Edits to a minibinder against a Streptomyces SMI1/KNR4 family protein

The target was an SMI1/KNR4 family protein from Streptomyces griseochromogenes.

Target sequence: MSDAYSPIPELNQLKEFQDSLGGQFFAPGFELMKYNKGLDWFCGDAPDAYLDRLIPFAYATHSGSYYALWRCDDRTDLATLPVIFFGDEGDLWVEASNLRELFQSLALEPDDPEDRARLASSRQRYLVWLQQNFGLAPLGNSDDVDGENLASYTQRFAVWVSEFASDDLLDDVLSALGVDIPTP

Starting binder sequence: MTYRQRALLALLRENGGARLERLHRKDPERSPAEVLFIDLVERFGRRFSEEALREVVEEYMREQ

Computed backbone of the complex, before any changes:
Amino acid sequence: MSDAYSPIPELNQLKEFQDSLGGQFFAPGFELMKYNKGLDWFCGDAPDAYLDRLIPFAYATHSGSYYALWRCDDRTDLATLPVIFFGDEGDLWVEASNLRELFQSLALEPDDPEDRARLASSRQRYLVWLQQNFGLAPLGNSDDVDGENLASYTQRFAVWVSEFASDDLLDDVLSALGVDIPTP
Amino acid sequence: MTYRQRALLALLRENGGARLERLHRKDPERSPAEVLFIDLVERFGRRFSEEALREVVEEYMREQ
């Protein structure tokens, strides 16, 4: 009995914030999509075993890249799952170790001066909202001081994806992730 | 260095050495640091600035 946007309270809170902006962006190109939206990019070629472990939830850029949660295990607290960036030109990486880390990443000042100017007001509202609702600040030095948690998820994702990638695509996928999986 | 730079560095420390050695053998007139930098710009230039990648290369090479 829930008409909530998603089964994930953190995403529901962000959806309410996003709706309060009336269509304005608070981070460059970021916009929540229909939770677990089917994506045509795989065009039916990807097996269910692969697709069932990915939960798309947001556009990441103006150009159609997206974020998905990776169900690397069967945990029940979905907000603790890593977030994967799927780029529209073949970019692929683990963006964050969990949703709260992604939220802190979205709070970073945009690199592009035009985006900084355009988004200044909505970003400020997002920073206030982030602090008030989660007690979080823009991503700085995280508890994962050496980046090992994020690197570990990246290694695990590369191994997992290699089970499904065709030989033709495997080198491209591993290269995009920055992983060199030795072969015997 | 930022969090994401440190994560890339961790990946390089775990499995980047063999790749760098192969690339350097094919371009022995460049230093290993230059070979690595060119490789990282090609693979990660849309995610990281060149300055950020140079910092990662410098830190990686400090321990070689």

All structures and effects described here were computed, and none rests on a binding measurement.

The first mutant carried p.Leu11Thr in the binder's first helix, where leucine rested against target Ala151 and Thr154. The predicted verdict was detrimental. The mutant could not be placed on the target with confidence. Threonine is shorter, more polar and less suited to a helix, so it probably covered this patch poorly. The starting design remained the current lead.

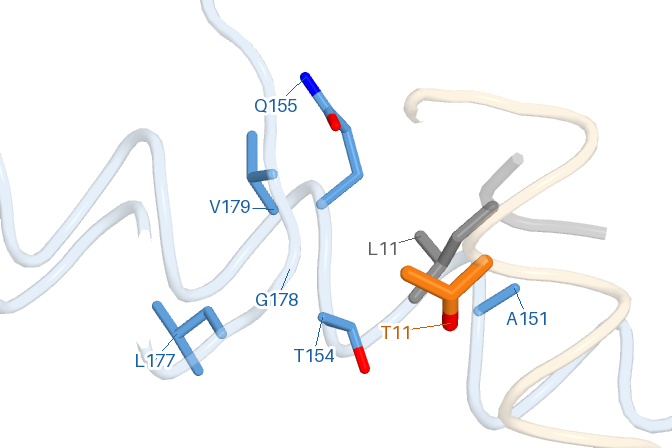
The p.Leu11Thr edit near target Ala151 and Thr154, with the old side chain in gray, the new one in orange and target residues in blue. In every panel, a dashed line is a polar contact in that particular model; the text counts only contacts that most of the models share.

In the third helix, p.Arg46Asn replaced an arginine that formed a salt bridge with target Asp91. The edit was predicted to be neutral for binding and was not kept. Asn46 hydrogen-bonded to the same aspartate, suggesting that an uncharged donor could stand in for the positive charge.

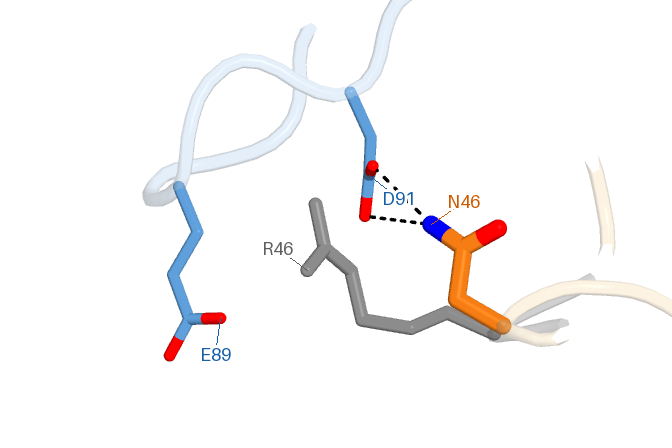
The p.Arg46Asn edit beside target Glu89 and Asp91.

The edit p.Asn15Gly removed a first-helix side chain at a position that hydrogen-bonded to the backbone of target Asp180. Afterward, the modelled binder held the target about as tightly as the current lead did, and the lead was unchanged. Gly15 only grazed Asp180, while binder Glu14 gained contact with target Gln155. Either the lost bond contributed little or the new contact offset it.

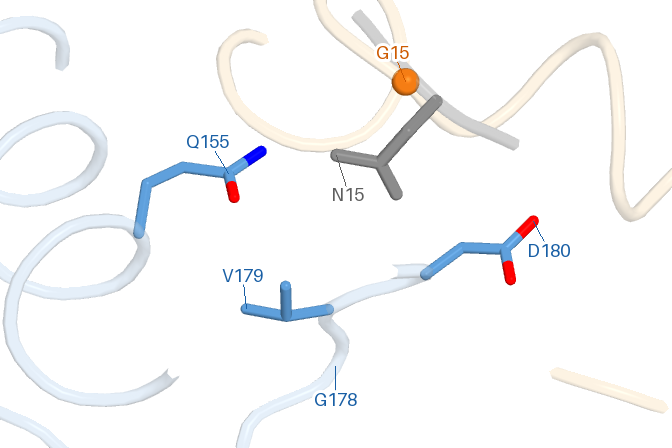
The p.Asn15Gly edit with target Gln155, Gly178, Val179 and Asp180.

Near the start of the first helix, p.Tyr3Arg replaced a tyrosine that hydrogen-bonded to target Glu101 and Asp144 and also lay against Leu139, Gly147 and Leu150. Predicted binding deteriorated, and the edit was dropped. No reliable bound arrangement emerged. Although arginine could in principle pair with the acidic residues, this partly hydrophobic site seemed to prefer a ring to a long, charged chain.

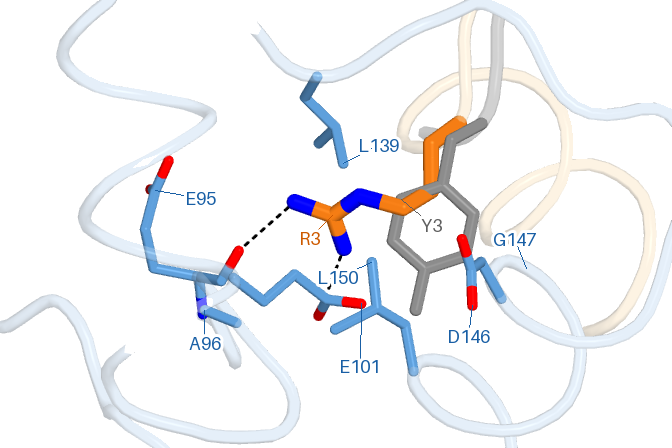
The p.Tyr3Arg edit among target Glu101, Leu139, Gly147 and Leu150.

The next mutant, p.Arg46Glu, reversed the charge of the binder residue paired with target Asp91. It was judged detrimental in the prediction and was discarded. Its position on the target was uncertain. Since neutral asparagine had been tolerated, repulsion from Asp91, and perhaps nearby Glu89, was a likelier cause than loss of the salt bridge alone.

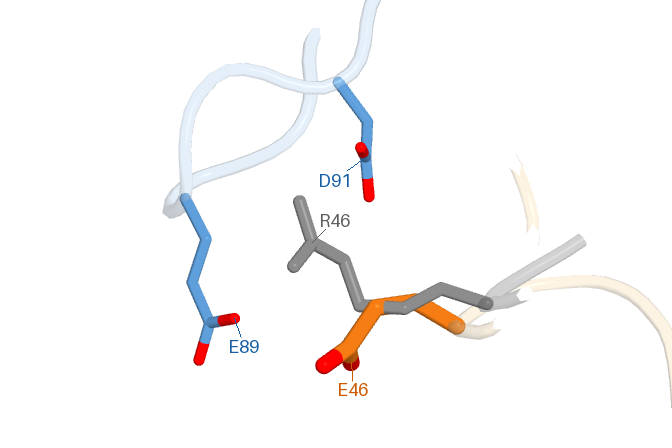
The p.Arg46Glu edit facing target Glu89 and Asp91.

The mutant p.Tyr3Ala + p.Phe44Trp altered both the tyrosine at the target's Glu101 and Leu139 site and a third-helix phenylalanine that touched target Gly178. The pair was predicted to be strongly unfavorable for binding and was not retained. No dependable complex was obtained. Alanine may have left the tyrosine's site empty, and tryptophan may have crowded the target backbone, but their effects could not be separated.

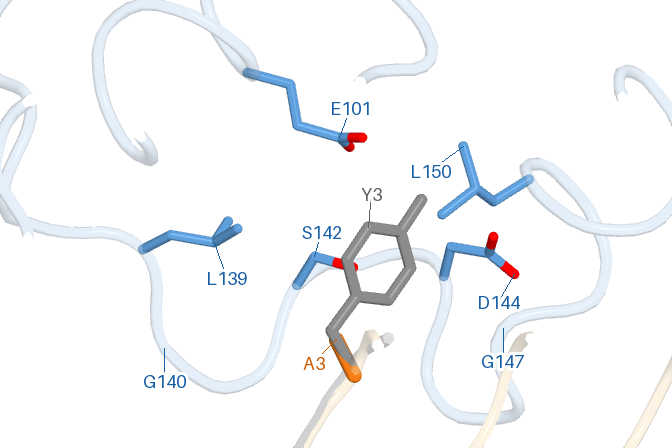
The p.Tyr3Ala edit, with the mutant overlaid on the earlier design's pose, near target Glu101, Leu139, Asp144 and Leu150.

In p.Arg6Lys + p.Arg47Glu, two arginines were exchanged. Arg6, in the first helix, hydrogen-bonded to the backbone of target Val145 and touched Val145 and Asp146. Arg47, in the third, lay against target Trp93 and hydrogen-bonded to the backbone of Val94. After these edits, the binder was expected to hold on more loosely than the current lead, which stayed in place. The mutant's placement was unresolved. Glutamate cannot donate a side-chain hydrogen bond and adds negative charge against an acidic target, making it the more plausible cause, though neither edit was tested alone.

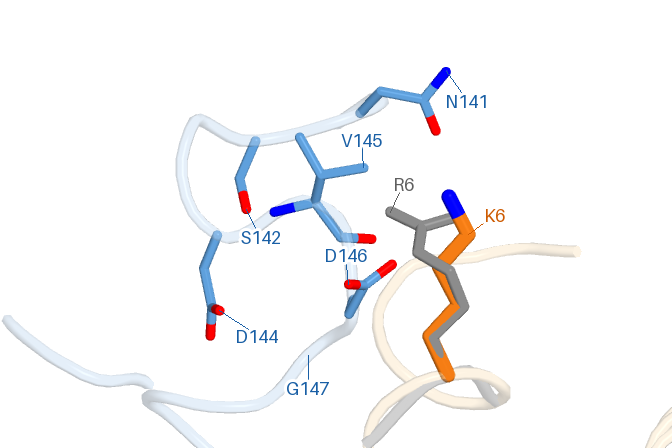
The p.Arg6Lys edit, with the mutant superposed on the earlier design's pose, beside target Asp144, Val145 and Asp146.

The edit p.Phe44Met changed only the binder residue lying against target Gly178. Predicted binding improved, and this mutant became the current lead. Met44 touched the same glycine, so the contacts did not explain the gain. A slender, flexible side chain may have fitted the loop more easily than a rigid ring.

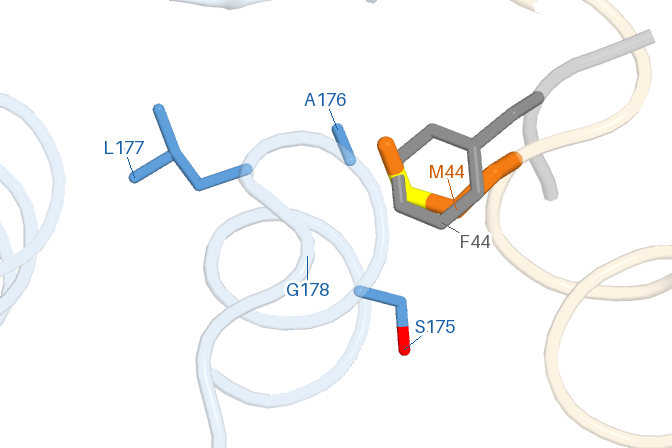
The p.Phe44Met edit beside target Ser175, Ala176, Leu177 and Gly178.

On this background, p.Arg6Met replaced an arginine that hydrogen-bonded to the backbone of target Val145 and touched Asp146. The computed effect was inconsequential, and the edit was not adopted. Met6 kept the contact with Asp146 without the hydrogen bond, implying that neither that bond nor the positive charge was essential.

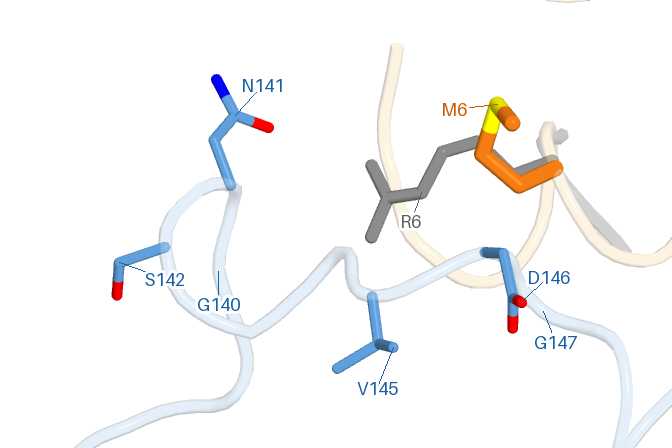
The p.Arg6Met edit near target Val145 and Asp146.

The mutant p.Arg6Phe substituted the same arginine at the target's Val145 and Asp146. This edit was unfavorable for predicted binding and was set aside. Phe6 contacted both residues but made no hydrogen bond. Methionine had lost that bond without penalty, so the bulk or rigidity of the ring was the likelier problem.

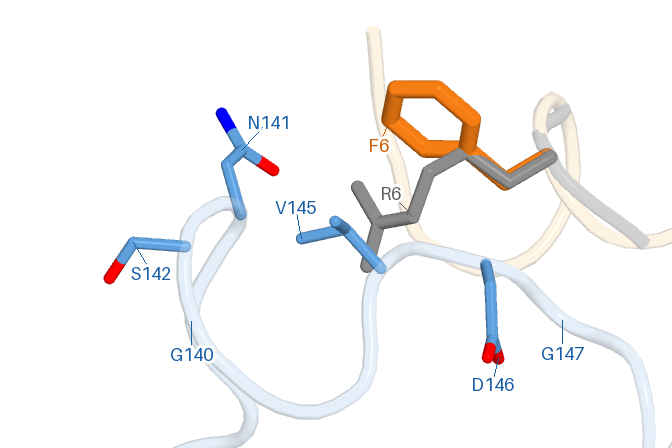
The p.Arg6Phe edit near target Val145 and Asp146.

In the third helix, p.Arg43Tyr replaced an arginine that leaned on target Ser175. The modelled mutant held the target more loosely than the current lead did and was not carried forward. Tyr43 still touched Ser175, and the backbone of binder Arg19 gained a hydrogen bond to target Asp180, so the contacts offered no clear explanation. Losing a positive charge near Asp180 may have mattered.

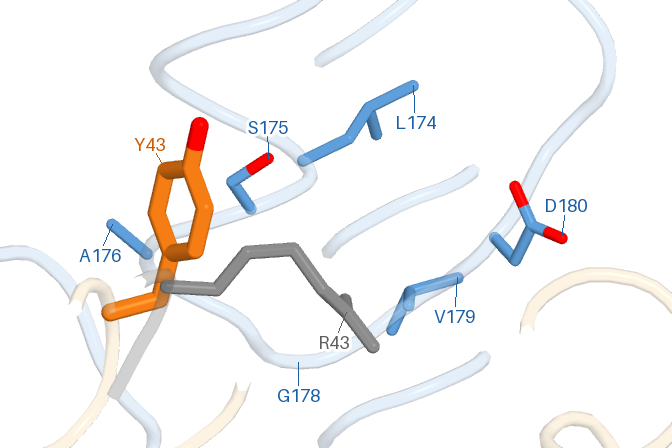
The p.Arg43Tyr edit with target Ser175, Gly178 and Asp180.

The mutant p.Tyr3His + p.Val57Ala changed the tyrosine that contacted target Glu101, Leu139, Asp144, Gly147 and Leu150, along with a fourth-helix valine that had no persistent target contact. Binding was predicted to improve, and both edits entered the current lead. His3 kept the hydrogen bond to Glu101 and lay against Glu101 and Leu139, giving up the other contacts, while Ala57 remained uninvolved. Binder Arg4 also lost its salt bridge to target Glu95 and its hydrogen bond to Ser105. These losses did not account for a gain, and neither edit could be credited alone. Histidine did, however, preserve a ring able to hydrogen-bond, which arginine and alanine lacked.

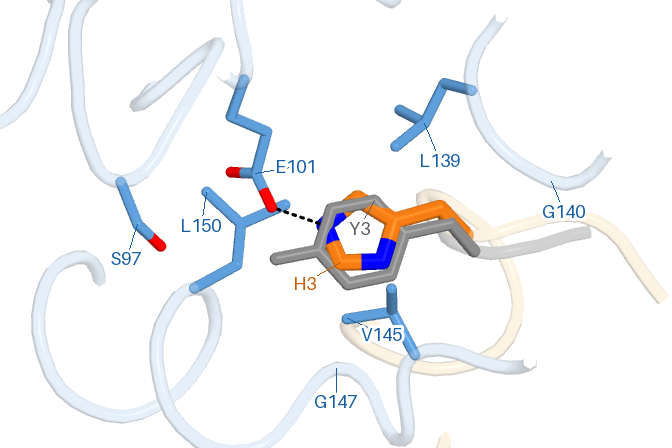
The p.Tyr3His edit near target Glu101, Leu139, Gly147 and Leu150.

The edit p.Arg6Glu replaced an arginine that, in the current lead, touched only target Asp146. The predicted verdict was severely detrimental, and Arg6 was retained. No trustworthy docked structure resulted. Given the earlier tolerance of methionine, the likely cause was repulsion from the target's Asp144 and Asp146.

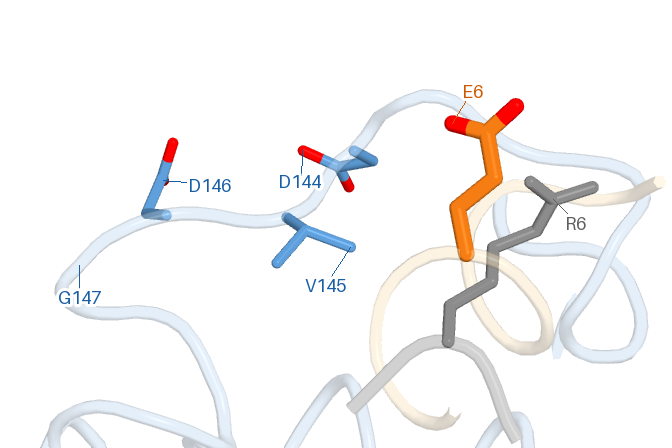
The p.Arg6Glu edit facing target Asp144, Val145 and Asp146.

In the first helix, p.Glu14Ala shortened a glutamate that had no lasting contact with the target. The edit was predicted to favor binding and joined the current lead. Ala14 only brushed target Gln155, but its neighbors changed partners. Binder Leu11 gained contact with Gln155, and Asn15 traded its hydrogen bond to Gln155 for bonds to the backbone of target Gly178 and Asp180. A small, uncharged, helix-favoring residue may have let this stretch settle better against the acidic target.

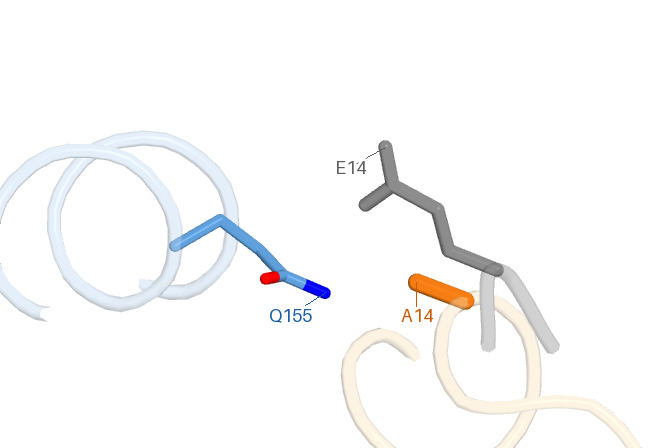
The p.Glu14Ala edit beside target Gln155.

The edit p.Ala14Lys put a long, positive side chain where alanine had skimmed target Gln155. The binder was then expected to hold on more loosely than the current lead, so alanine stayed. Lys14 formed a salt bridge with target Glu148 and touched Ala151. However, binder Leu11 lost its contact with Gln155, Asn15 its hydrogen bond to Gly178, and Arg43 its salt bridge with Asp180. The new ion pair apparently did not repay these losses, consistent with small size mattering more than charge here.

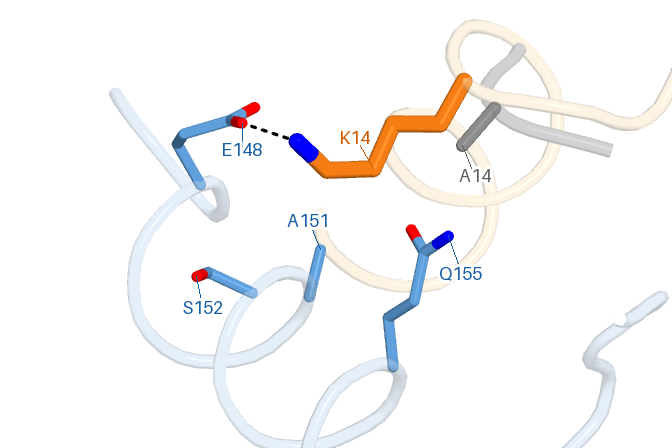
The p.Ala14Lys edit with target Glu148, Ala151 and Gln155.

The best design overall carried p.Tyr3His + p.Glu14Ala + p.Phe44Met + p.Val57Ala. It was predicted to bind far better than the starting design, with a confidently modelled interface.

Final binder sequence: MTHRQRALLALLRANGGARLERLHRKDPERSPAEVLFIDLVERMGRRFSEEALREVAEEYMREQ

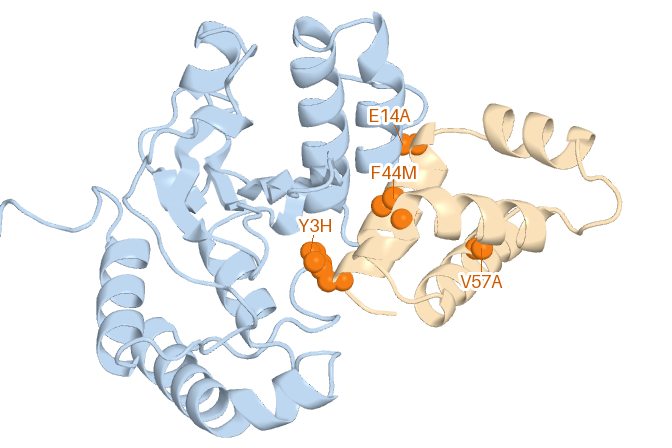
The whole final complex, with the target in pale blue, the binder in pale orange and side chains that differ from the start as orange spheres.

Taken together, the predictions favored an interface carried by the binder's first and third helices. In the first, they favored a hydrogen-bonding ring at position 3 against target Glu101 and Leu139, hydrophobic leucine at 11 against Thr154 and Gln155, and small alanine at 14. A flexible arginine or methionine suited position 6. Binder Ala7 rested on target Gly147 and Leu150 and second-helix Arg19 on Asp180, but neither was varied. Asn15 bonded to the target's Gly178 to Asp180 loop, although glycine had been tolerated in the starting design.

In the third helix, the predictions favored arginine at 43 for target Ser175 and Asp180, methionine over phenylalanine at 44, and a hydrogen-bond donor at 46 for Asp91. Arg47 remained against target Trp93 and Val94, though its role was never isolated. The predictions disfavored acidic side chains at 6 and 46, and possibly 47, as well as aromatic rings at 6 and 43, arginine at 3, threonine at 11 and long, charged side chains at 14, even one that formed a salt bridge.